# Mutating a minibinder against UDP-N-acetylglucosamine diphosphorylase

The target is UDP-N-acetylglucosamine diphosphorylase from Bacillota.

Target sequence: MLSGVSIEDPDATYISPDVTIGPDTIIHPNSIILGNTEIGHSNTIGPNIYLQDSKIGNNNNIVFSHIVNTTIKDNSVIGPFARLRDGTVVEGDARIGNFVEMKNAHLEKGVKSAHLSYIGDTHVGEKTNIGCGSVTANYDGYNKFHTEIGKNCFIGSGTILIAPITVEDNGFTAAGSTITKDVHVDELAIERSEQVNIPHGASRVLAKAKAKKDGAK

Starting binder sequence: HGSSPSGMSREEIEEMFREQAAFFAPEHVAHVRYAARTGDPEEQQMLRDAFLSLKDVENGAEAAAEMRALMLRAAEDAGLDPELIEWMRSN

Computed backbone of the complex, before any changes:
Amino acid sequence: MLSGVSIEDPDATYISPDVTIGPDTIIHPNSIILGNTEIGHSNTIGPNIYLQDSKIGNNNNIVFSHIVNTTIKDNSVIGPFARLRDGTVVEGDARIGNFVEMKNAHLEKGVKSAHLSYIGDTHVGEKTNIGCGSVTANYDGYNKFHTEIGKNCFIGSGTILIAPITVEDNGFTAAGSTITKDVHVDELAIERSEQVNIPHGASRVLAKAKAKKDGAK
Amino acid sequence: HGSSPSGMSREEIEEMFREQAAFFAPEHVAHVRYAARTGDPEEQQMLRDAFLSLKDVENGAEAAAEMRALMLRAAEDAGLDPELIEWMRSN
Repeated sequence: MLSGVSIEDPDATYISPDVTIGPDTIIHPNSIILGNTEIGHSNTIGPNIYLQDSKIGNNNNIVFSHIVNTTIKDNSVIGPFARLRDGTVVEGDARIGNFVEMKNAHLEKGVKSAHLSYIGDTHVGEKTNIGCGSVTANYDGYNKFHTEIGKNCFIGSGTILIAPITVEDNGFTAAGSTITKDVHVDELAIERSEQVNIPHGASRVLAKAKAKKDGAK
Repeated sequence: HGSSPSGMSREEIEEMFREQAAFFAPEHVAHVRYAARTGDPEEQQMLRDAFLSLKDVENGAEAAAEMRALMLRAAEDAGLDPELIEWMRSN
């Protein structure tokens, strides 16, 4: 089970009895590995990882992350501060970075989601890049809705995808867009309000705020 | 764009990121201390990347700003490389 596995600090590592770990995998300190977790060969795991009821393939680097009920196949870099859960599947060759949360998400090979994103109830095709600050808005208080993102898409930073929605292959969303309509093959989707500059508006806002404050006694 | 079937308002999105920031706050401090203790160039690079990724974000801006402040305070307290601390103050 643990033959050929390096555990750098056994006193700072917890591995429950049902866990299996393949050879040449390195476990760094402050790692907690629980439940029916299976880890393949040649992984670098930790430090500071929480990993439970998950299947990890080979040649992954996973640091400072919280991973539950998730499958990560091969050749992926996860963390720091990734949160993967609830049936998420990462098919491999992926980059999932800081403050990325994935819940019931399926990422095909080569997907990148490097910063500050929420990807829920979503399928993402091969080699798609998900820009920083992107959100799949998948819940209406009662129901959850699916987001479909195709292959080779570019989801611009700050994009909000309002599910149910499909971004077809090679789709491109402009940064900062809230997308409510399907994006078809090779389309550029742009959504934004026109900027309005109001001359002397700053002074009027401050004067109104001052008057309100001065009237409170 | 009106309400969608998903129902996530901008306020709900901000709260979601605030919740995630709170969830990982101790781990951010731990990562900064680890980078300071080891002096590992790769760990320091991961710290720089994480810190910059939180700058001027569109969604979750308040949570991101609080986390950047936390990371900087942890770096100062842990005695991280002075050049890196100055870089964090400037970026």

Every structure and binding outcome here is a computational prediction, not a measurement.

## H28V/E42R

In the binder's first helix, His28 rests against the target's Phe81 and Phe99. Glu42, in the second helix, has no steady contact. How do valine and arginine compare?

Result: The candidate is a far better predicted binder and becomes the best design so far. The pose shifts, Val28 keeps the Phe81 contact, and Arg42 forms a salt bridge with the target's Glu8. A small nonpolar group beside an aromatic ring and a complementary charge could both contribute.

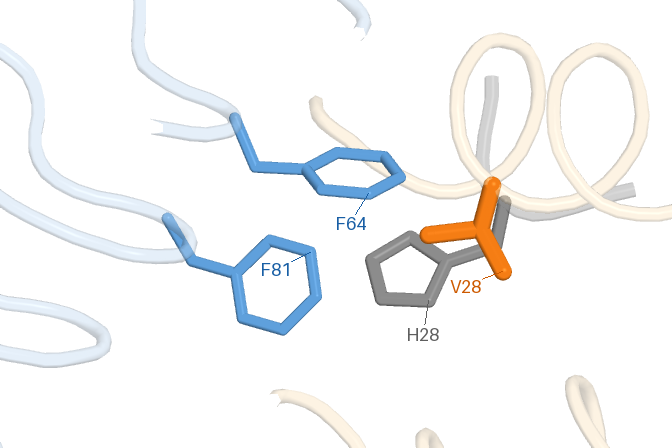
H28V beside the target's Phe64 and Phe81, with the old binder laid onto the new pose, the old side chain gray, the new one orange and target residues blue. Only one of the repeated predictions is pictured each time, with dashes for its possible hydrogen bonds; the text follows the consensus of the predictions, so the two can differ.

## E27K/E58R

Binder Glu27, in the first helix, hydrogen-bonds to the target's Asn48, while loop residue Glu58 only grazes the target's Leu116 and Cys132. What follows if both charges are reversed?

Result: The predicted effect is negative, and neither mutation is kept. Lys27 lies against the target's Phe64, and Arg58 makes only glancing contact. The bonds to Asn48 may be lost without enough nonpolar packing in return.

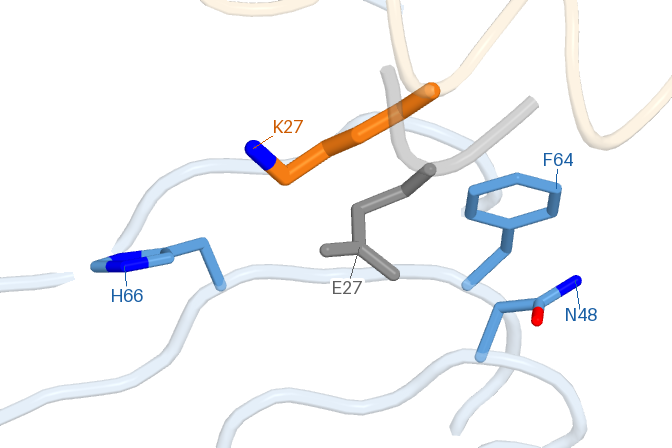
E27K with the target's Asn48, Phe64 and His66.

## F17Y/N59T

Phe17, in the binder's first helix, contacts the target's Leu116, Ser117 and Gly133. The binder's loop residue Asn59 touches target Cys132. Do tyrosine and threonine suit these sites?

Result: The pair is predicted to weaken binding sharply and is dropped. Tyr17 hydrogen-bonds to the Leu116 backbone and Thr59 meets Gly133, but binder Arg10 loses its bonds to the target backbone. Accommodating the new hydroxyl on the ring may disturb the surrounding fit.

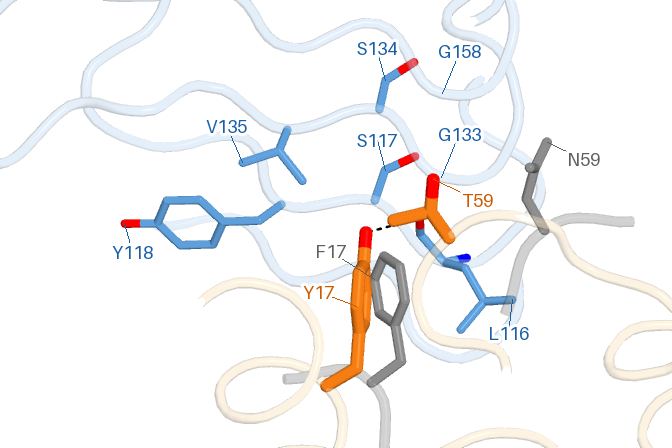
F17Y/N59T among target residues including Leu116, Ser117, Gly133 and Val135.

## E27M/R42K

Binder Glu27 hydrogen-bonds to the target's Asn48, and binder Arg42 pairs with the target's Glu8. What do methionine and lysine do here?

Result: This candidate outperforms the best design so far in silico and replaces it. Met27 nestles against Asn48 and Phe64, while Lys42 preserves the salt bridge. Methionine is flexible like lysine but uncharged, which probably suits the aromatic neighbor of position 27.

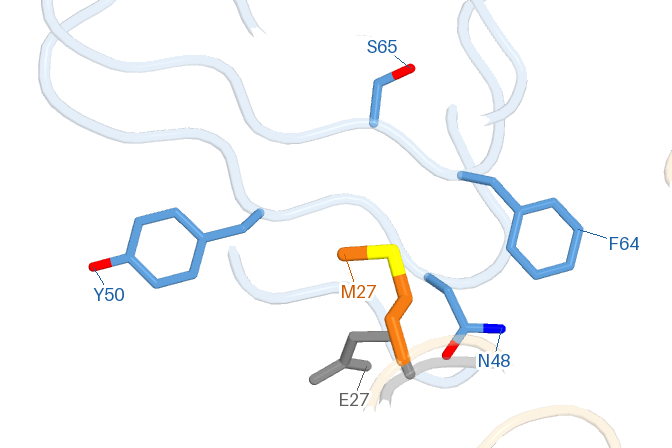
E27M with the target's Asn48, Tyr50, Phe64 and Ser65.

## E43Y/D56E

Glu43, in the binder's second helix, hydrogen-bonds to the target's His28 and touches its Pro29. Binder Asp56, in a loop, just brushes target His115. Do larger side chains matter?

Result: The mutations are predicted to be harmless but bring no gain, so they are not kept. Tyr43 retains both contacts and adds packing against His28, while Glu56 still only brushes His115. Each seems to do much the same job as its predecessor.

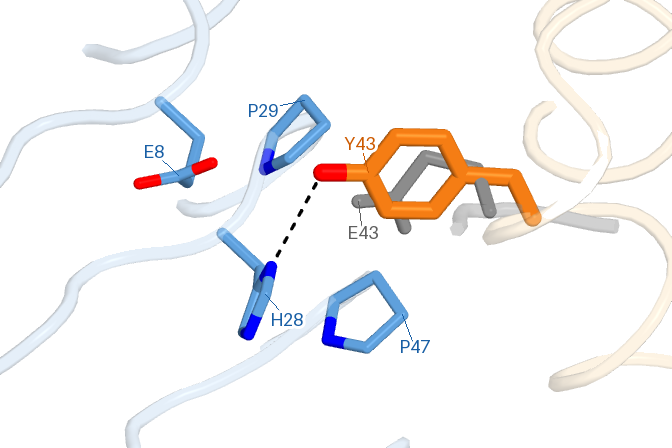
E43Y with the target's Glu8, His28, Pro29 and Pro47.

## R10D/H31E

In the binder's first helix, Arg10 now has no steady contact, whereas His31 sits against the target's Pro47, Asn48 and Phe64 and hydrogen-bonds to Asn48. How do two acidic replacements fare?

Result: They are predicted to be very harmful and are discarded. Asp10 finds no partner. Glu31 bonds to the target's Asn30 and keeps Phe64 but leaves Pro47 and Asn48. A carboxylate is probably a poor substitute for a ring on this partly nonpolar surface.

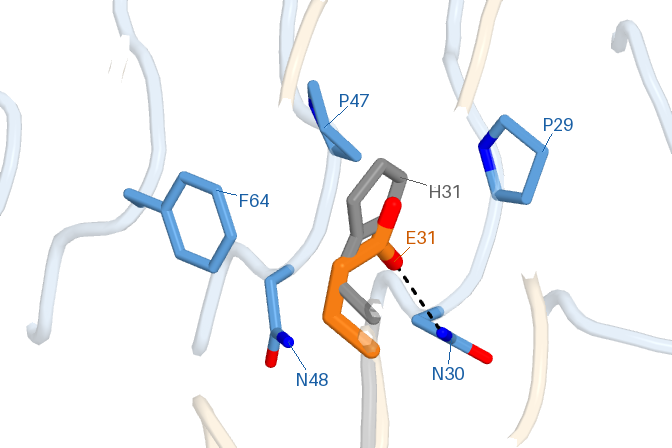
H31E with the target's Asn30, Pro47, Asn48 and Phe64.

## H1R/L54K

The binder's terminal His1 makes no lasting contact. Its Leu54, in the second helix, lies against the target's Phe81, Asn98 and Phe99. What is the effect of positive charges at both positions?

Result: The candidate underperforms badly in silico and is set aside. Neither new residue holds a contact, and binder Ser53 loses its hydrogen bond to Asn98. The likely cause is the loss of leucine's hydrophobic fit against two phenylalanines.

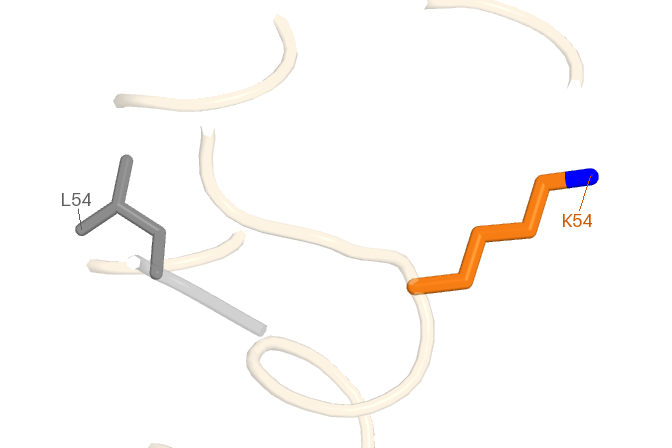
L54K, with the old binder laid onto the new pose and no target residue near enough to draw.

## P5I/V57N

Two binder loop residues change: Pro5, which touches the target's Asp140 and Phe145, and Val57, which touches its Asn98, His115 and Leu116. How do isoleucine and asparagine perform?

Result: This is a poorer predicted binder, so the best design so far stands. Ile5 has no steady contact. Asn57 stays against His115 and Leu116 and hydrogen-bonds to Asn98. That bond may not repay the lost proline contacts or the cost of an amide beside leucine.

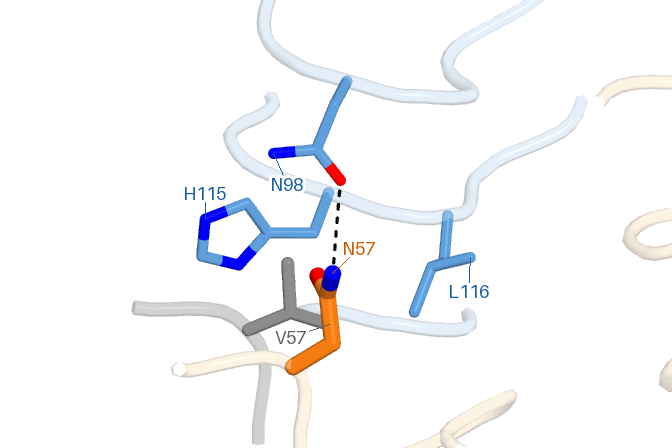
V57N with the target's Asn98, His115 and Leu116.

## F24W/D56T

Phe24, in the binder's first helix, sits against the target's Ser65, His66, Phe81 and Ala82. Binder Asp56 lightly touches target His115. What happens with tryptophan and threonine?

Result: Binding is predicted to weaken, and both mutations are dropped. Trp24 additionally reaches the target's Arg83 and Phe99, while Thr56 loses contact. The pose shifts, and binder Phe17, Ala21 and His31 each give up a contact, so the larger ring may fit at its neighbors' expense.

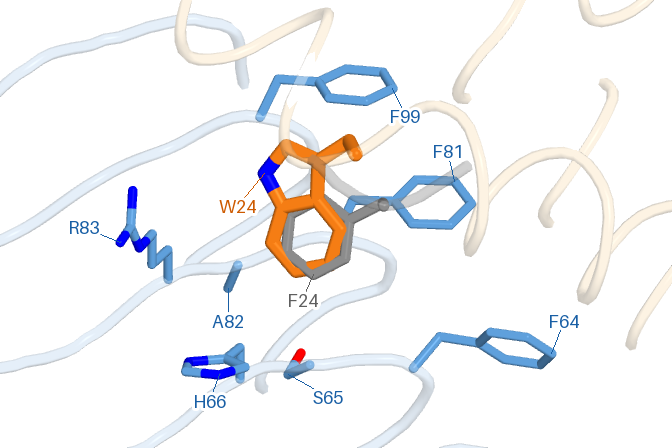
F24W among target residues including His66, Phe81, Arg83 and Phe99.

## H31F/E43L

Binder His31 contacts the target's Pro47, Asn48 and Phe64, and binder Glu43 contacts the target's His28 and Pro29. Each makes a hydrogen bond. How does the design respond to two nonpolar replacements?

Result: The pair is predicted to be helpful, giving a new best design so far. In a shifted pose, Phe31 settles against the target's Phe64, Pro80 and Phe81, and Leu43 has no steady contact. Aromatic packing plausibly outweighs the lost bonds, though the mutations are not tested separately.

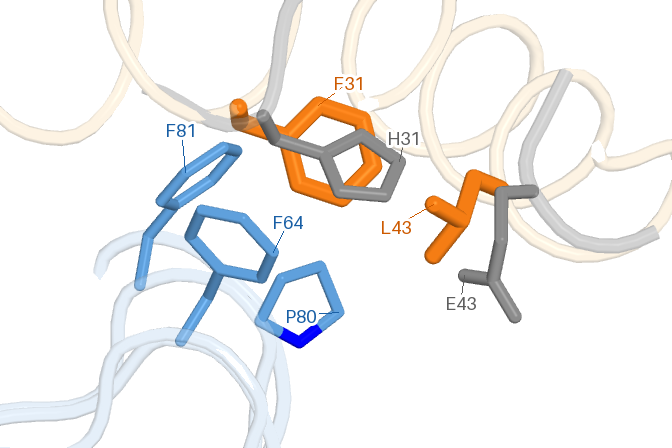
H31F/E43L, with the old binder laid onto the new pose and the target's Phe64, Pro80 and Phe81 drawn.

## F23Q/A30G

In the binder's first helix, Phe23 leans on the target's His66 and Arg83, while Ala30 skims its Asn48 and Phe64. What do glutamine and glycine change?

Result: The predicted effect is strongly negative, and the candidate is discarded. Gln23 hydrogen-bonds to Arg83 but gives up the ring's packing, and Gly30 only skims Phe64. One bond probably cannot replace a broad aromatic face, and glycine may also loosen the helix.

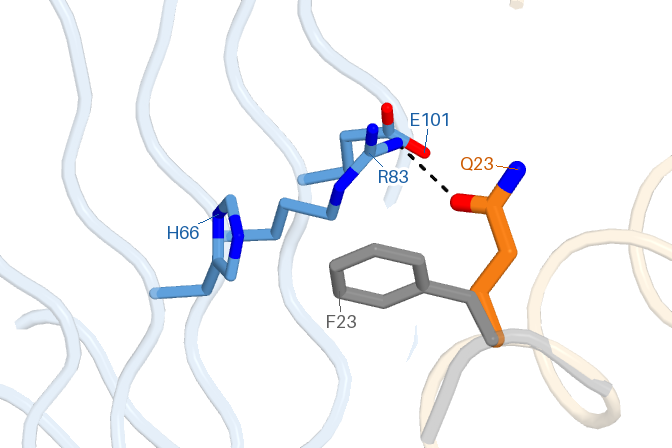
F23Q with the target's His66, Arg83 and Glu101.

## A50V/E58R

Ala50, in the binder's second helix, touches the target's Asn98, and binder Glu58 touches target Gly158. How do valine and arginine compare with them?

Result: Predicted binding is essentially unchanged, and neither is carried forward. Val50 adds the target's Pro80 and Phe81, and Arg58 moves to its Gly176. Binder Phe31, Leu54 and Met71 each lose a contact, so gains and losses may cancel.

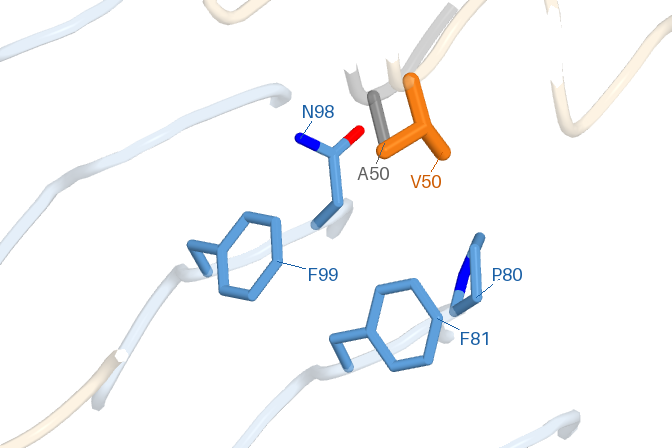
A50V with the target's Pro80, Phe81, Asn98 and Phe99.

## P5K/V28F

Binder Pro5 now only grazes the target's Asp140, while binder Val28 fits against the target's Phe81 and Phe99. What comes of substituting lysine and phenylalanine?

Result: The candidate is a much poorer predicted binder and is not kept. Lys5 hydrogen-bonds to the target backbone at Ile162, Pro164 and Thr180, but Phe28 retains only Phe81, and binder Phe31 and Tyr34 each lose a contact. Position 28 may be too tight for a ring, consistent with the earlier gain when valine replaces histidine.

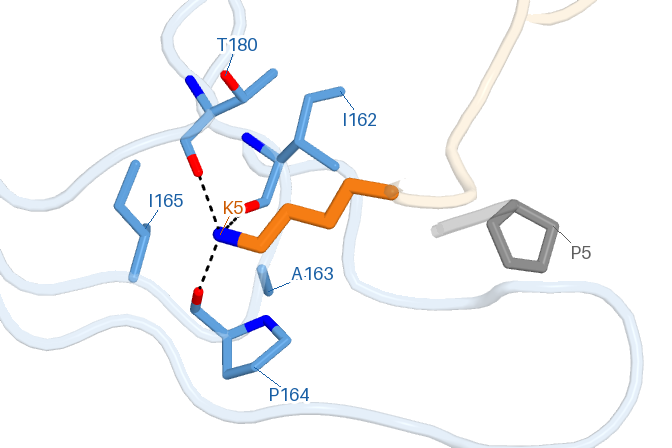
P5K near the target's Ile162, Pro164 and Thr180, with the old binder laid onto the new pose.

## M8S/E58Y

In the binder's loops, Met8 touches the target's Ala137 and Glu58 its Gly158. Does it matter if they become serine and tyrosine?

Result: The predicted effect is neutral, so the best design so far stays. Ser8 loses contact, while Tyr58 spreads over the target's Ser157, Gly158, Ala175 and Gly176. The changes may offset each other, or both sites may contribute little.

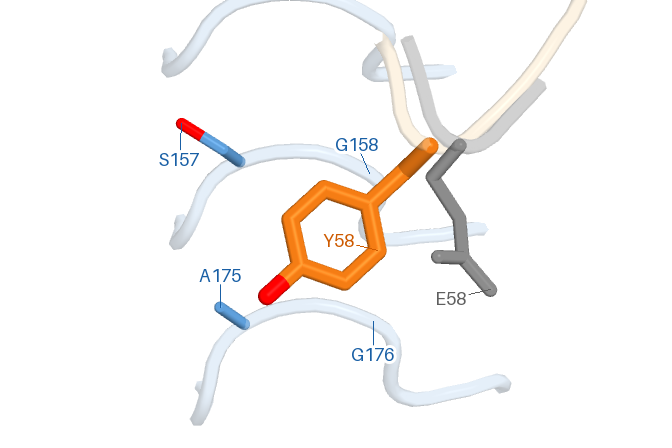
E58Y with the target's Ser157, Gly158, Ala175 and Gly176.

## I13G/A50L

Ile13, in the binder's first helix, meets the target's Ile160, and binder Ala50 meets target Asn98. What if the first shrinks and the second grows?

Result: The combination is predicted to be very harmful and is dropped. Gly13 hardly reaches the target. Leu50 contacts the target's Pro80, Phe81, Asn98 and Phe99, while binder Phe31 loses Pro80. Glycine removes a hydrophobic contact and may destabilize the helix, though crowding by leucine could also contribute.

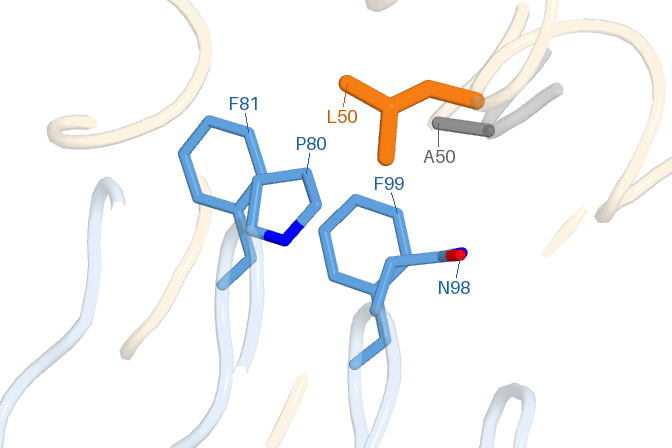
A50L with the target's Pro80, Phe81, Asn98 and Phe99.

## F31I/L54I

Binder Phe31 lies against the target's Phe64, Pro80 and Phe81, and binder Leu54 against its Phe99 and Leu116. How does isoleucine serve at both positions?

Result: It underperforms by a wide margin in silico, and neither mutation is kept. The pose shifts. Ile31 keeps Phe64 but trades Pro80 and Phe81 for Asn30 and Asn48, while Ile54 exchanges Leu116 for Phe81 and Asn98. Shape seems to matter as well as hydrophobicity, since isoleucine has no flat ring and branches closer to the backbone than leucine.

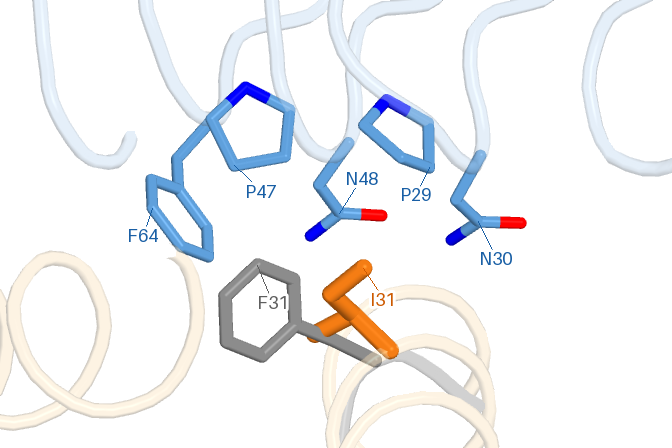
F31I near the target's Asn30, Asn48 and Phe64, with the old binder laid onto the new pose.

## The final design and what the target wants

The best design overall carries E27M/H28V/H31F/E42K/E43L and is a far better predicted binder than the starting design.

Final binder sequence: HGSSPSGMSREEIEEMFREQAAFFAPMVVAFVRYAARTGDPKLQQMLRDAFLSLKDVENGAEAAAEMRALMLRAAEDAGLDPELIEWMRSN

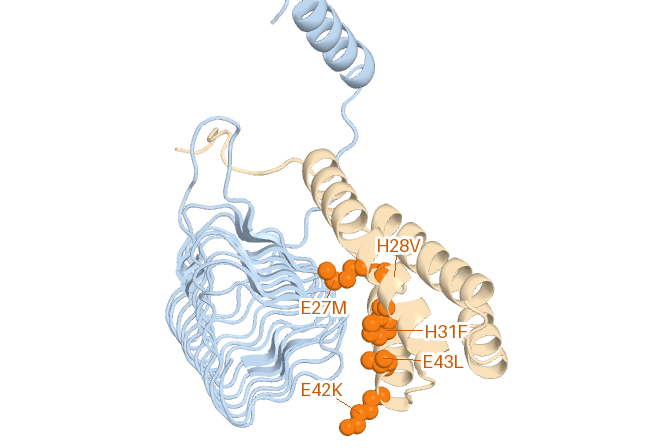
The whole final complex, with the target pale blue, the binder pale orange and side chains that differ from the start as orange spheres.

The predictions favor well-fitted nonpolar side chains over the target's Phe64, Pro80, Phe81 and Phe99. On the binder, that means phenylalanine at 24 and 31, flexible methionine at 27, compact valine at 28 and leucine at 54, with Met67 and Met71 also covering Phe99.

Around this core, the favored binder keeps Phe23 against the target's His66 and Arg83, and Ile13, Met16 and Phe17 along the stretch formed by the target's Leu116, Val135 and Ile160. Binder Ser53 hydrogen-bonds to target Asn98, and binder Asn59 to the target backbone. A positive residue at 42 accompanies two predicted gains, although its salt bridge is not a steady feature of the final model. Binder positions 43 and 58 appear tolerant.

The predictions argue against charges at binder positions 27, 31 and 54, extra bulk at 24 and 28, isoleucine at 31 and 54, glycine in the first helix, and giving up nonpolar packing for a hydrogen bond. Because every candidate changes two residues, these preferences for single positions remain inferences.